# Design review: a minibinder against AcrR

The target is the DNA-binding transcriptional repressor AcrR from Pseudoalteromonas.

Target sequence: MSKHGDTHQRILEAAWRLFTEQGFNDTSTRQISAASNIAVGTLFNHFADKVAILEACLEDKFNDVLERAKETDIHRPARLKINHYAQYFYQFYCLHHRFYKVLFSQRLFSQSFQQQHMELIQSLVFADQPQFNKVKAAILLDCYFMTLLYGLGAETPNTKLMLRTLSQKVSIF

Starting binder: MSEERREEIRRAARRIRARHAAEAAERGEPPPSTEDGRLEARQDLFMDLTAEGFTLDELYKVLGA

This is the structural model for those sequences.
Amino acid sequence: MSKHGDTHQRILEAAWRLFTEQGFNDTSTRQISAASNIAVGTLFNHFADKVAILEACLEDKFNDVLERAKETDIHRPARLKINHYAQYFYQFYCLHHRFYKVLFSQRLFSQSFQQQHMELIQSLVFADQPQFNKVKAAILLDCYFMTLLYGLGAETPNTKLMLRTLSQKVSIF
Amino acid sequence: MSEERREEIRRAARRIRARHAAEAAERGEPPPSTEDGRLEARQDLFMDLTAEGFTLDELYKVLGA
Repeated sequence: MSKHGDTHQRILEAAWRLFTEQGFNDTSTRQISAASNIAVGTLFNHFADKVAILEACLEDKFNDVLERAKETDIHRPARLKINHYAQYFYQFYCLHHRFYKVLFSQRLFSQSFQQQHMELIQSLVFADQPQFNKVKAAILLDCYFMTLLYGLGAETPNTKLMLRTLSQKVSIF
Repeated sequence: MSEERREEIRRAARRIRARHAAEAAERGEPPPSTEDGRLEARQDLFMDLTAEGFTLDELYKVLGA
């Protein structure tokens, strides 16, 4: 394992601990570099700022959830696949909603998140169904994404309500 | 995972399955007869179980695919 790879992971582990223990706003890059046992300059070789560190932490944790969702996906109909991935992903975003509100305050992140997440869901649900009607696929993806965004906009996001809403929307398919 | 936790999950699953069956009967809906229908019923079960605080990992371990 390269020293750069080890350092990257050490930063993420230290940052995640500090973010979860004391909150994003109360954590400084100096604290993260000290907890990682690295110089501040080394920290900035890996990440441009604290928001970039938070994004990488969340991406790391999301990838674990994604792998579990993929391992348990035995569904064939697109509607059931969408509900399946929503059970994992809506719960994850709701669990970390305060961190995601920080990221969504970044205009570029909100646009990038929308595109990247839609592409991910499209791949997970439709890669093995290339002949699925494209208009129906777009509508299913819109149901998933709009339910997610509306639910995360709430003061206290409710995973159960979001999943029920999504299931009702897609049930007409 | 303890055997007591496994039994807790099984009891909750039986209760929720019974409720869903009663609701379907009120709507005049027959039990699912296709693989896709049974998978959908399982999804509905898991949705209510996770709302009660069980994790998806626990549910898959105890109730299977």

All structures and outcomes here are computed predictions, and none has been tested experimentally.

## Acidic side chains facing target arginines

Variant 1 makes the swap D36->Q in the binder's second helix, and predicted affinity is much lower than for the starting design. D36 forms a salt bridge with target R76 and rests against P77. Glutamine is longer and uncharged, and with it the binder cannot be placed reliably on the target. Losing the attraction to arginine is a plausible cause. The starting design remains the incumbent, the best design so far.

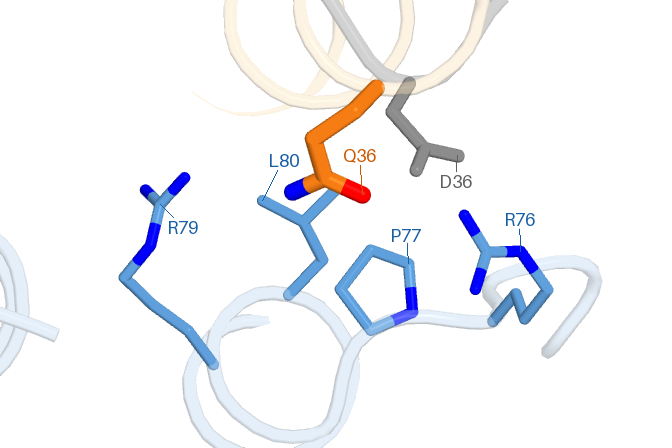
D36->Q laid onto the earlier pose near target R76, P77, R79 and L80, with the old side chain gray, the new one orange and target residues blue. Here and below, any dashes link polar atoms that lie close in one sampled model; the text follows the consensus of the predictions, so the two can differ.

Variant 2, D57->S in the third helix, also gives much lower predicted affinity. Binder D57 pairs with target R68, a salt bridge that a short, neutral serine cannot make. The modelled binding mode becomes uncertain, suggesting that this charge helps position the starting design.

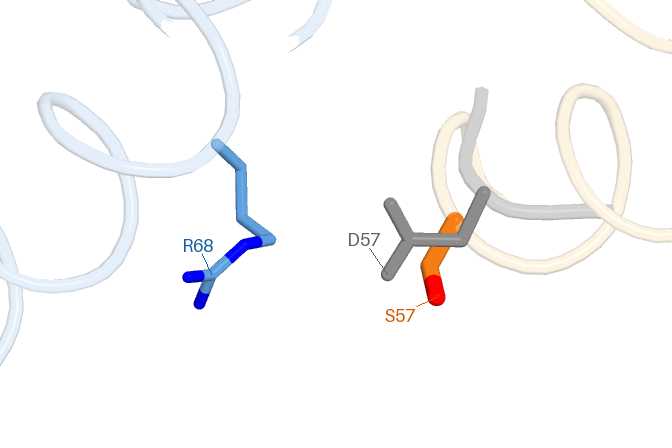
D57->S beside target R68.

Variant 3 combines E40->N and F46->R in the second helix, and predicted affinity is lower. Binder E40 forms a salt bridge with target R79 and lies against L80, whereas N40 hydrogen-bonds to target S167. Binder F46 only grazes target Q87, while R46 hydrogen-bonds to it.

The binder shifts, gaining salt bridges from its D36 and D44 to target R79 and R164, respectively. It loses packing against target P77 and I74, along with the hydrogen bond from its Q43 to the target's L80 backbone. The new contacts apparently do not make up for the old, though neither swap can be blamed alone.

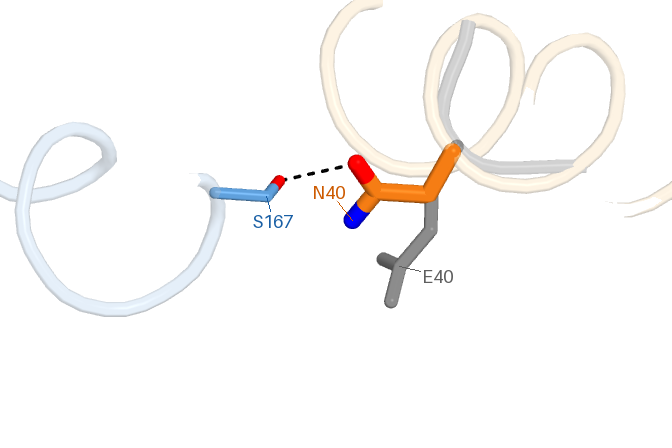
E40->N near target S167, with the old binder laid onto the new pose.

## The packed surfaces of helices 2 and 3

With L56->Q in the third helix, variant 4 has far lower predicted affinity than the incumbent. Binder L56 sits against target Q87 and Y88, and the variant has no dependable placement. A polar amide is probably a poor substitute for leucine against the tyrosine ring.

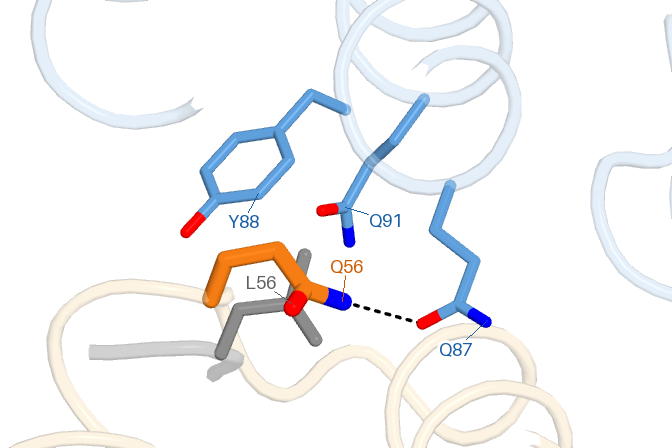
L56->Q with target Q87, Y88 and Q91.

Variant 5 introduces M47->D in the second helix, and predicted affinity drops sharply. Methionine lies against target L163 and R164; with aspartate, the arrangement of the complex is unresolved. An acid might seem suited to a nearby arginine, but the site probably needs nonpolar contact with the leucine and the arginine's hydrocarbon stem.

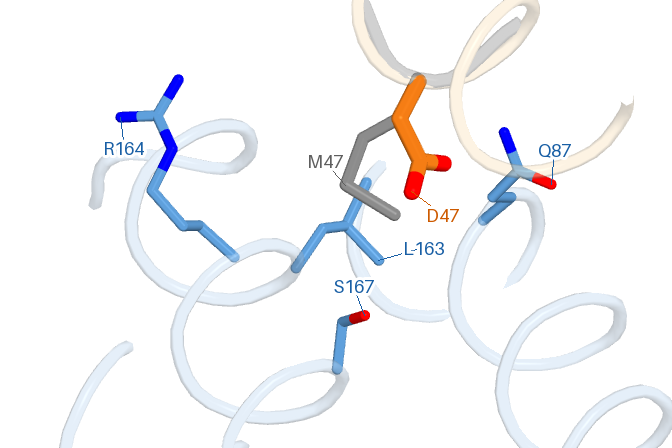
M47->D laid onto the earlier pose, with target Q87, L163, R164 and S167.

In variant 6, Q43->L in the second helix leaves predicted affinity much lower. Binder Q43 both touches target L80 and hydrogen-bonds to its backbone. Leucine's side chain cannot supply that bond, which may explain why no convincing complex emerges.

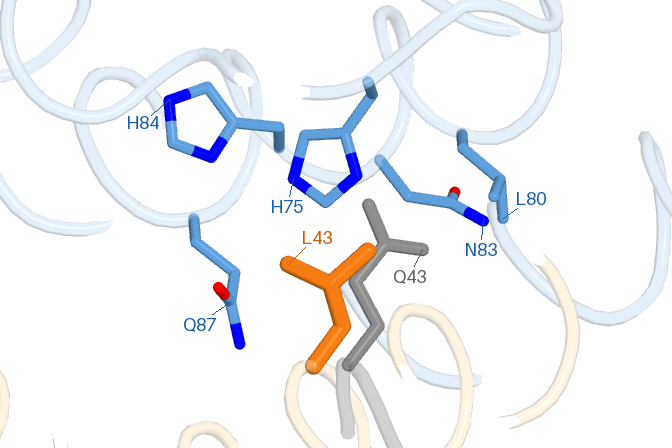
Q43->L among target H75, L80, N83, H84 and Q87.

## Helix 1, behind the interface

Variant 7 carries H20->L in the first helix, and its predicted affinity is higher. Neither residue makes sustained contact with the target, so the contacts at this position do not explain the gain. Leucine favors helices and might steady the binder's own fold. This variant becomes the incumbent, and L20 is carried forward.

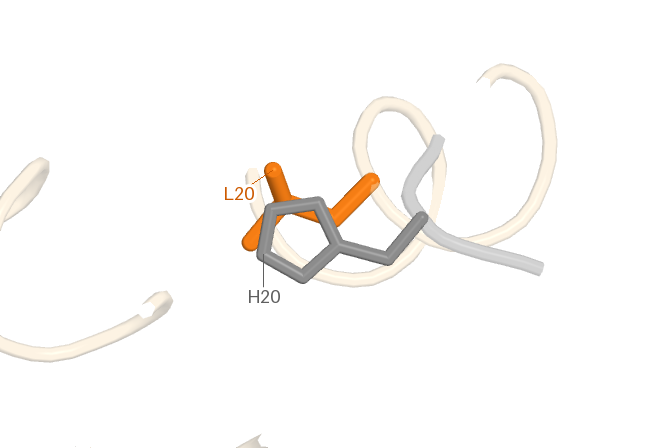
H20->L, with no target residue near enough to be drawn.

## Along the contact face of helices 2 and 3

Variant 8 pairs L39->I with F46->K, both in the second helix, and predicted affinity is far lower than the new incumbent's. Binder L39 nestles against target I74 and H75, while I39 meets H75 and L80. K46, like the phenylalanine before it, merely brushes target Q87. Isoleucine's different branching may cost a useful contact with I74, but the added positive charge could also matter.

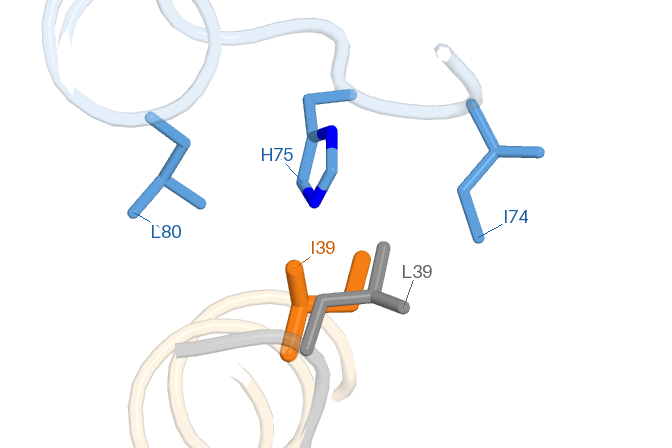
L39->I with target I74, H75 and L80.

Variant 9 makes the swap M47->E, for a much lower predicted affinity. Methionine's packing against target L163 and R164 gives way to an uncertain binding mode. Glutamate reaches farther than aspartate yet also fares badly, which points to charge as the problem more than length.

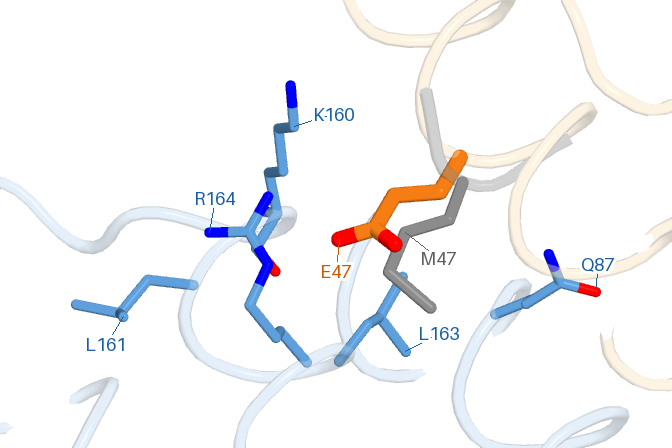
M47->E with target Q87, K160, L161, L163 and R164.

Y60->V, in the third helix, takes variant 10 far below the incumbent in predicted affinity. Binder Y60 leans on target T72, and with valine the binder finds no well-defined position. Valine may be too short to span the gap that the ring fills.

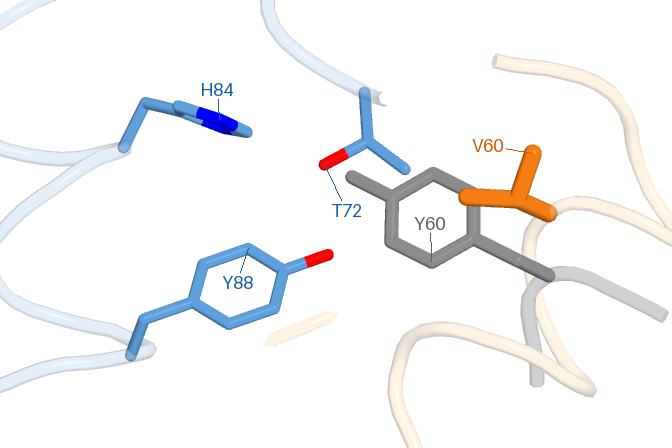
Y60->V near target T72, H84 and Y88.

Variant 11 joins Q43->T with F46->H, and predicted affinity is much lower. In the incumbent, binder Q43 hydrogen-bonds to target H75 and the L80 backbone, and through its own backbone to target Q87. T43 instead bonds to target N83 and touches Q87 and L163, while binder H46 bonds to Q87.

The binder moves: its L39 leaves target I74 and H75 for L80, and its D36 trades target P77 for S171 and a salt bridge with R79. Threonine may lack the reach to preserve glutamine's network, although the two swaps are not separated.

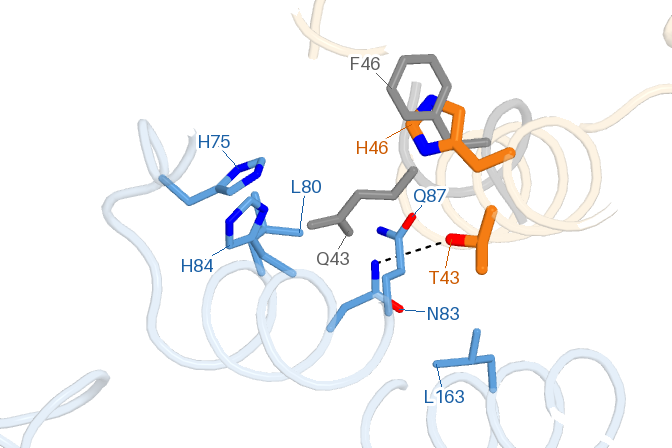
Q43->T and F46->H with target H75, L80, N83, H84, Q87 and L163.

For variant 12, with E40->F and L56->F, predicted affinity is again far lower. The first swap removes the acid that pairs with target R79, and the second puts a bulky ring where leucine fits against target Q87 and Y88. Either could be responsible, and the modelled complex is too uncertain to say which.

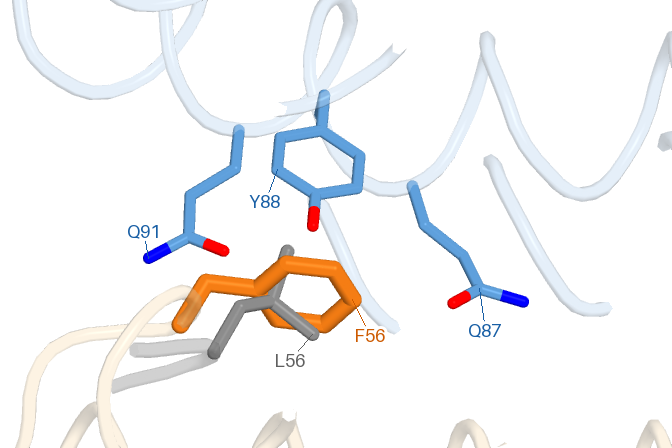
L56->F beside target Q87, Y88 and Q91.

Variant 13 brings together Q43->M and L56->K and shows a steep fall in predicted affinity. Methionine cannot reproduce glutamine's side-chain hydrogen bonds to target H75 and the L80 backbone, and lysine brings a charge to the packing site at target Q87 and Y88. Both are plausible liabilities, but there is no reliable placement to examine.

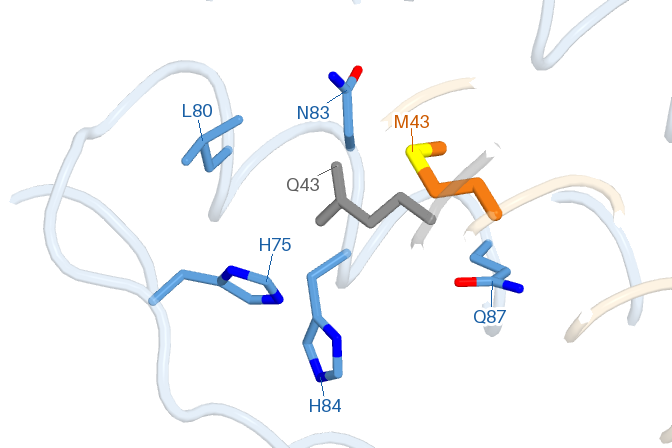
Q43->M among target H75, L80, N83, H84 and Q87.

## The target patch at K160, L163 and R164

Variant 14 makes the swap M47->I, and predicted affinity rises. Isoleucine keeps methionine's contacts with target L163 and R164 and adds K160. Elsewhere, binder Q43 gains a hydrogen bond to target N83, and binder D48 a salt bridge with target R164. Unlike the two acids, isoleucine preserves the nonpolar surface, and its more rigid shape may seat the helix better. The variant becomes the incumbent, carrying L20 and I47.

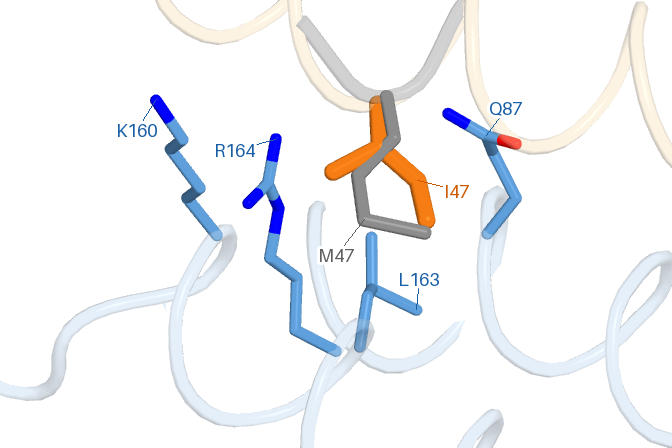
M47->I with target Q87, K160, L163 and R164.

## Helix 3 and the surface around target Y88

Variant 15 combines Y60->H with G64->A, in the loop at the binder's end, and has higher predicted affinity. H60 retains the contact with target T72 and adds a hydrogen bond to Y88. Position 64 has no lasting target contact before or after. A ring that both packs and hydrogen-bonds would fit with valine's poor showing, but alanine could contribute by stiffening the tail, so neither gets sole credit. Both swaps pass into the incumbent.

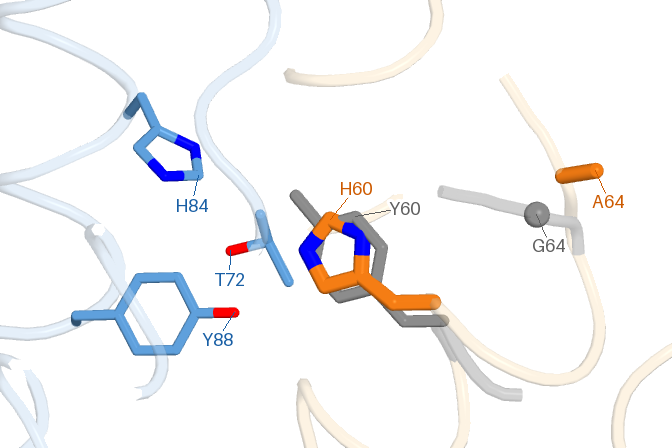
Y60->H and G64->A, with target T72, H84 and Y88.

Variant 16 applies L56->Q to this incumbent, and predicted affinity is lower. Q56 still lies against target Q87 and Y88, and its backbone bonds to target Q91. Binder F54 also gains a backbone bond to Q91, and binder T50 meets target Q91 and T159, but the bond from binder H60 to target Y88 disappears. The penalty is milder than in variant 4, yet both results suggest that this site prefers leucine's nonpolar surface. The incumbent keeps L56.

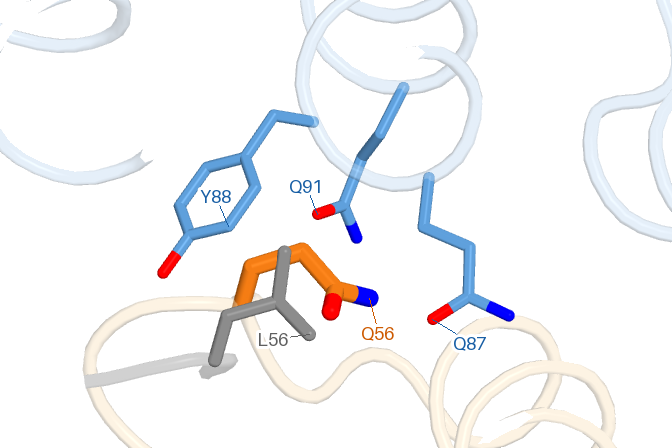
L56->Q with target Q87, Y88 and Q91.

## The whole interface

The best design is variant 15, which carries H20->L, M47->I, Y60->H and G64->A. Its predicted affinity is much higher than the starting design's, and its interface is modelled with confidence.

Final binder: MSEERREEIRRAARRIRARLAAEAAERGEPPPSTEDGRLEARQDLFIDLTAEGFTLDELHKVLAA

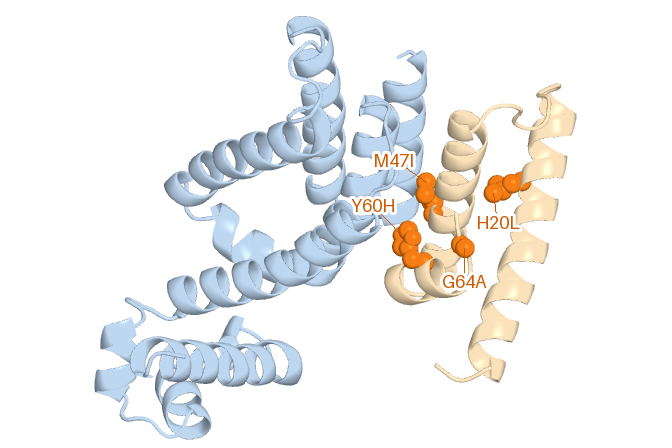
The final complex, with the target pale blue, the binder pale orange and side chains that differ from the start as orange spheres.

## What AcrR wants from a binder

The predictions favor a second helix with glutamine at position 43, hydrogen-bonded to target H75, N83, Q87 and the L80 backbone. Aliphatic side chains flank it: leucine at 39 against target I74 and H75, and isoleucine at 47 against target K160, L163 and R164, with binder A51 also touching K160. On the third helix, they favor leucine at 56 against target Q87 and Y88, and a ring at 60 that reaches target T72. Histidine there also bonds to Y88, though it is tested only alongside A64. Away from the interface, leucine is preferred to histidine at binder position 20.

The predictions also favor acids facing the target's basic residues, with binder E40 meeting R79, D44 meeting R164, and D48 meeting K160 and R164. Binder D36 and D57 are worth keeping, since replacing either sharply lowers the starting design's predicted affinity. Their original salt bridges are absent from the final model, however, where D36 rests against target P77 and L80.

On the binder, the predictions argue against an acid at 47, leucine at 43, glutamine at 56 and valine at 60. They also counsel against trading established packing for new polar contacts: both variants that shift the binder away from target I74 and P77 gain salt bridges and still have lower predicted affinity.